Mutating an antibody Fv against a Chitinophaga response regulator receiver domain

The starting design is an antibody Fv modelled against a response regulator receiver domain-containing protein from Chitinophaga. All structures and outcomes here come from computation, not from experiment.

Target: MPYRCAIVDDEPLAVELLSNYLGSIDRVELIMTTDKLQGVEQLISENKVDLILLDVNLKGVKRDSINLLLRKKNCHFIIVTAYPLSYIKDITIGPDHGYLAKPVSFTRFQQEVKKILGIQV

Starting design: VH: EVQLVESGGGLVKPGGSLRLSCAASGFTFKEYFMHWVRQTPEKRLEWVATIDTNSQLKYFPDSVKGRFTISRDNAKNSLYLQMNSLRAEDTAVYYCARLYITRDEGITGGFAVWGQGTTVTVSS VL: DIVMTQTPLSLSVTPGQPASISCKSSQRLVDSYGNNLLNWYLQKPGQSPQLLIYYASNRFSGVPDRFSGSGSGTDFTLKISRVEAEDVGVYYCMQTRQSSRTFGGGTKVEIK

Numbering runs sequentially along each chain. Antibody residues are called heavy or light, and all others are the target's. The Fv sits mainly on a helical stretch: heavy F33, L99, I101 and I107 cover target L13 through N20, heavy R103 reaches target S24 and F106, and light L37 and T96 lean on target L13. Each mutant is compared with the reference, the best design so far.

1. Does the heavy R103->Q mutant hold the target as well as the start does? Result: yes, just as well, by prediction. In CDR-H3, arginine hydrogen-bonds to target S24 and rests against target F106. Glutamine keeps only the packing, which suggests that this hydrogen bond adds little here. The reference stays.

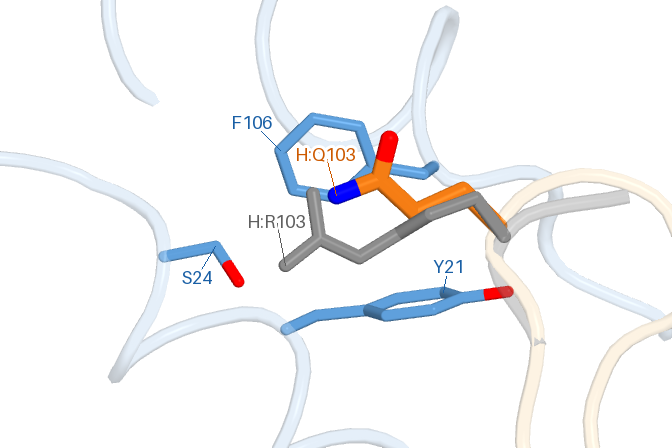
Heavy R103->Q near target Y21, S24 and F106, with the old side chain gray, the new one orange and target residues blue. These views use one predicted model apiece and draw its polar contacts as dashes; a bond that most other predictions lack is treated as absent in the text.

2. Would heavy Y32->E + heavy R103->M strengthen the grip? Result: no, the predicted grip is far weaker. In the reference, heavy Y32 of CDR-H1 grazes target N20, while heavy R103 meets target S24 and F106. The mutant cannot be placed reliably on the target, so there are no new contacts to read, and neither mutation can be blamed alone.

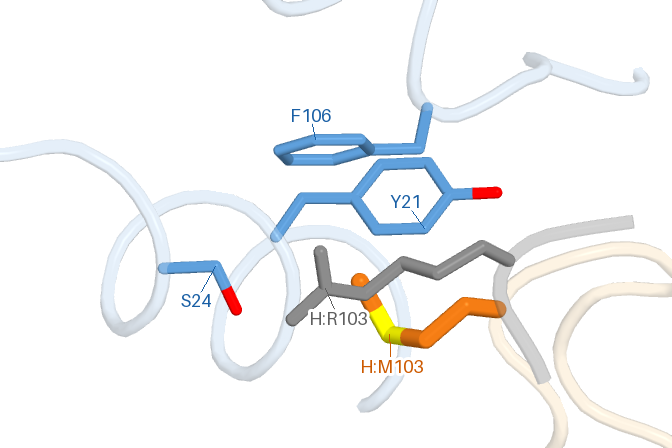
Heavy R103->M with target Y21, S24 and F106.

3. If heavy R103->Y were the only difference from the reference, would binding remain the same? Result: no, it is predicted to fall sharply. Tyrosine keeps the contacts with target S24 and F106, packs against Y21, and adds hydrogen bonds involving the backbone. Further along the loop, however, heavy I107 lets go of target L13, E16 and L17, while heavy T108 picks up only L13. Fitting the ring may cost more elsewhere than it earns locally.

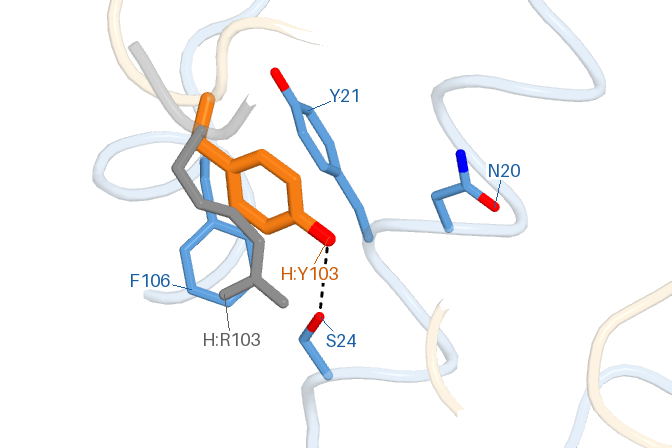
Heavy R103->Y with target N20, Y21, S24 and F106.

4. True or false: heavy L57->N would outperform the reference. Result: true, by a wide predicted margin. This CDR-H2 leucine simply lies against target T33, whereas asparagine hydrogen-bonds to both its side chain and its backbone. Heavy Q56 also gains a bond to the backbone of target M32. This strand seems to prefer a polar partner, and the mutant becomes the reference.

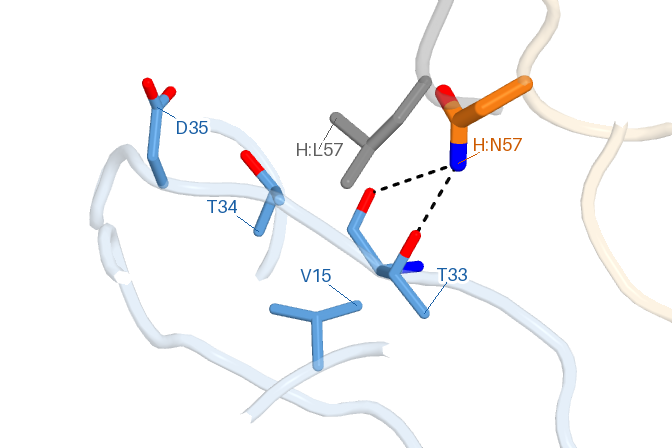
Heavy L57->N with target V15, T33, T34 and D35.

5. Does heavy T108->V leave binding unchanged? Result: no, predicted binding goes up. The CDR-H3 threonine has no lasting target contact. Valine, with a methyl in place of the hydroxyl, settles against target L13 and L17, a plausible hydrophobic match. Heavy I107 gives up its contacts, while heavy R103 gains packing with target Y21 and hydrogen bonds to the backbone of N20 and F106, so the benefit may be spread across the loop. The mutation is carried forward.

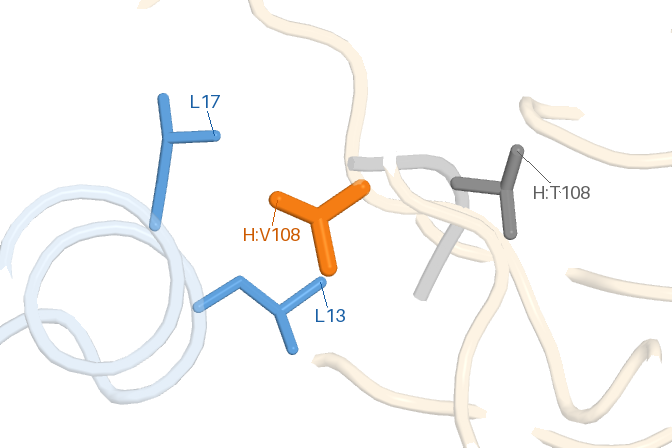
Heavy T108->V with target L13 and L17.

6. Does the heavy F33->P mutant hold on as well as the reference? Result: no, it is predicted to hold less well. The CDR-H1 phenylalanine spans target V15, E16 and S19, but proline reaches only E16. Heavy Q56 also loses a bond to the backbone of target I31. The broad ring probably covers the helix better, and it stays.

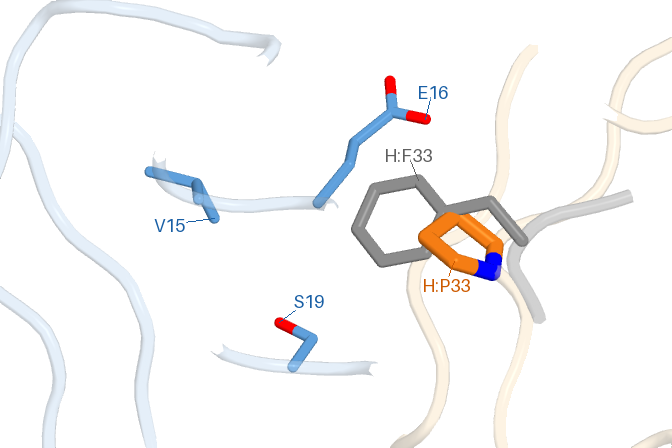
Heavy F33->P with target V15, E16 and S19.

7. Would heavy G106->F tighten the grip? Result: no, the modelled grip weakens. Glycine in CDR-H3 only skims target L17, Y21, P103 and V104. Phenylalanine presses against target L17, L18, Y21 and K102, and heavy E31 gains contact with target S24. These added contacts do not explain the decline; perhaps the loop needs glycine's small size or backbone freedom.

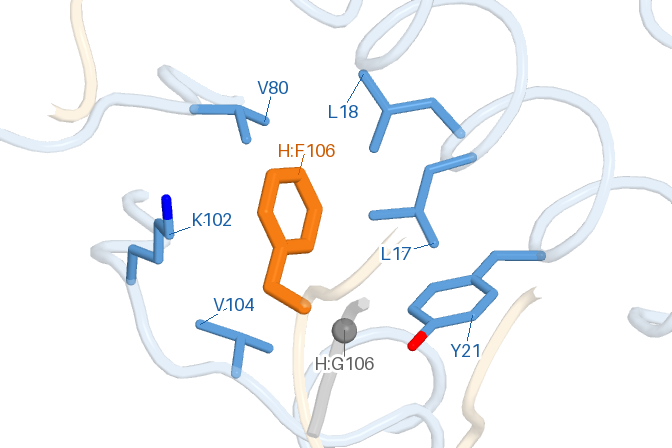
Heavy G106->F with target L17, L18, Y21, V80, K102 and V104.

8. With light Q98->M as the only difference, would binding remain the same? Result: yes, computed binding is about level. Glutamine and methionine both just brush target P12 from CDR-L3, so a more hydrophobic side chain apparently has little to work with.

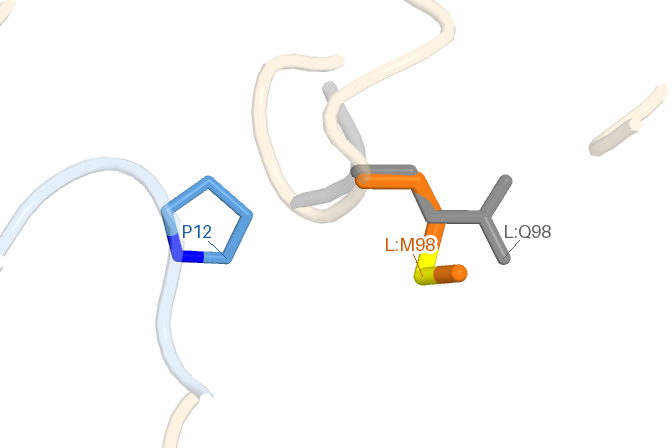
Light Q98->M with target P12.

9. True or false: light S99->I would outperform the reference. Result: false, the two roughly tie in prediction. The CDR-L3 serine hardly reaches target P12, while isoleucine packs against it. The extra contact brings no clear advantage, and serine stays.

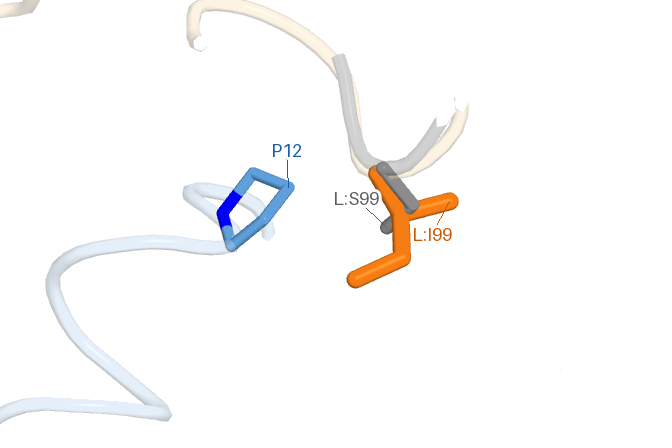
Light S99->I with target P12.

10. Does heavy N54->I + light Y33->A leave binding unchanged? Result: no, predicted binding rises. In CDR-H2, isoleucine trades asparagine's hydrogen bond to the backbone of target L30 for packing against L30 and I31, and heavy N57 regains its bond to the backbone of target T33. In CDR-L1, tyrosine packs against target A82 and K102 and hydrogen-bonds to K102, whereas alanine scarcely meets either. The new hydrophobic contact may help, as may removing the bulky ring, but the effects cannot be separated. Both mutations enter the reference.

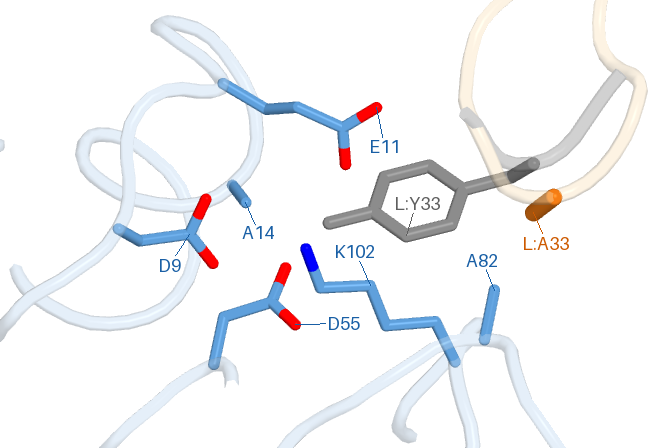
Light Y33->A with target D9, E11, A14, D55, A82 and K102.

11. On this new reference, does light Q98->M hold the target as well as before? Result: yes, about as well, by prediction. Again either side chain makes only glancing contact with target P12, and glutamine is retained.

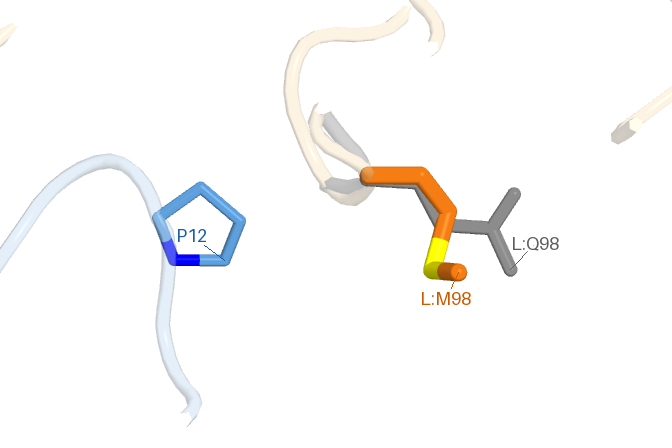
Light Q98->M beside target P12.

12. Would heavy Q56->L + light S99->T strengthen the grip? Result: no, predicted binding stays roughly where it is. Leucine keeps glutamine's packing against target M32 but loses its hydrogen bonds to the backbone of I31 and T33. Heavy N57 also loses its bond to the backbone of target T33. Threonine, like serine, only grazes target P12. The contacts do not explain why the lost bonds cost so little, and neither mutation is kept.

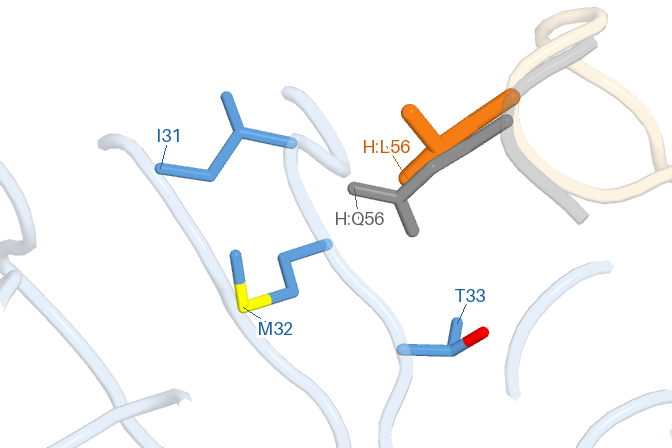
Heavy Q56->L with target I31, M32 and T33.

13. If heavy N57->K were the only change, would binding remain the same? Result: yes, it is expected to stay much the same. Lysine loses asparagine's bond to the side chain of target T33 but keeps one to its backbone. Taken with the starting leucine, this suggests that some hydrogen bonding to T33 matters more than which residue supplies it. Asparagine stays.

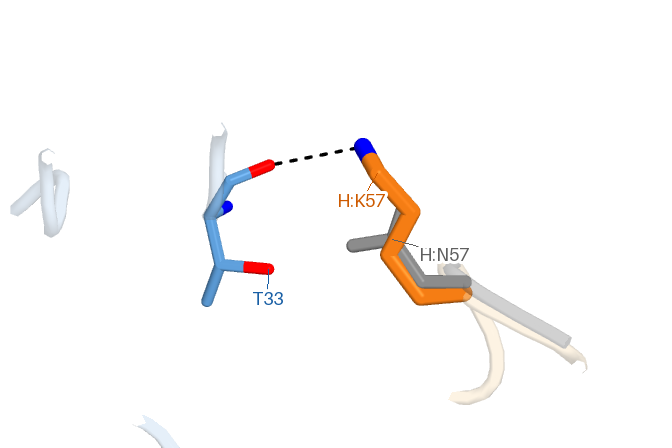
Heavy N57->K with target T33.

14. True or false: heavy L99->V would outperform the reference. Result: false, the prediction is a near tie. Both side chains sit against target E16 from CDR-H3, so the shorter valine appears sufficient without being an improvement.

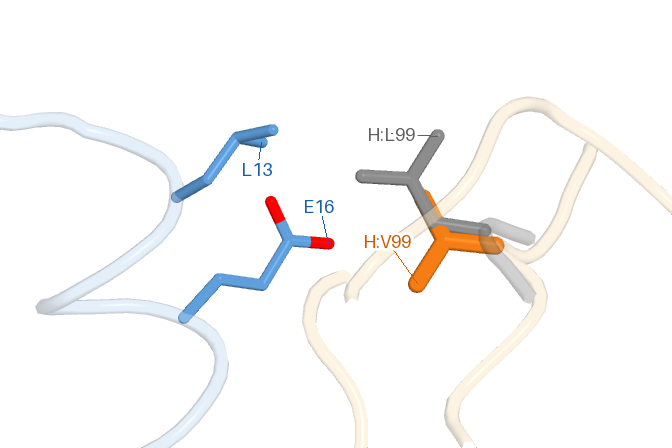
Heavy L99->V with target L13 and E16.

The best design overall is mutant 10, which carries heavy N54->I + heavy L57->N + heavy T108->V + light Y33->A. It is predicted to bind far better than the start, with a confidently modelled interface.

Final design: VH: EVQLVESGGGLVKPGGSLRLSCAASGFTFKEYFMHWVRQTPEKRLEWVATIDTISQNKYFPDSVKGRFTISRDNAKNSLYLQMNSLRAEDTAVYYCARLYITRDEGIVGGFAVWGQGTTVTVSS VL: DIVMTQTPLSLSVTPGQPASISCKSSQRLVDSAGNNLLNWYLQKPGQSPQLLIYYASNRFSGVPDRFSGSGSGTDFTLKISRVEAEDVGVYYCMQTRQSSRTFGGGTKVEIK

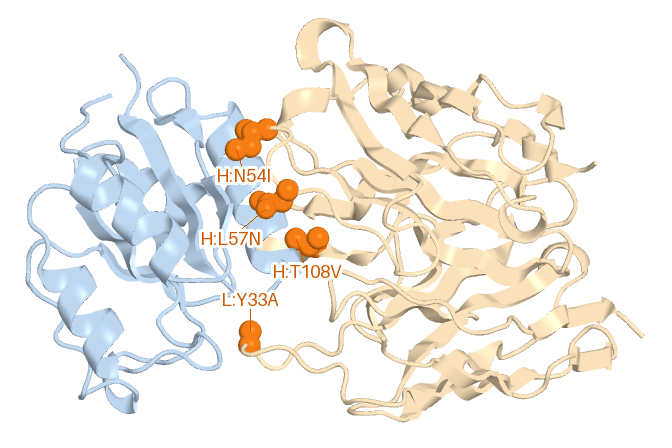
The whole final complex, with the target pale blue, the binder pale orange and the side chains that differ from the start as orange spheres.

What, then, does this target want from a binder? Along the helix, the predictions favor hydrophobic cover: valine at heavy 108 against target L13 and L17, a broad ring at heavy 33 over target V15, E16 and S19, and leucine or valine at heavy 99. In the final model, target E16 also takes a hydrogen bond from heavy H35 and a salt bridge from light R101, though no mutant tests either. Along the strand, the predictions favor a hydrogen-bond donor at heavy 57, asparagine or lysine, facing target T33. Isoleucine at heavy 54 and alanine at light 33 are favored as a pair.

Heavy R103 ties CDR-H3 to target N20, Y21, S24 and F106, although glutamine does as well in the starting design. The predictions disfavor tyrosine at heavy 103, phenylalanine at heavy 106, proline at heavy 33, and heavy Y32->E + heavy R103->M, while the mutations tried at light 98 and 99 make little difference. Added contacts alone are a poor guide, since both large rings placed in CDR-H3 touch more of the target than the residues they replace and still lower predicted binding.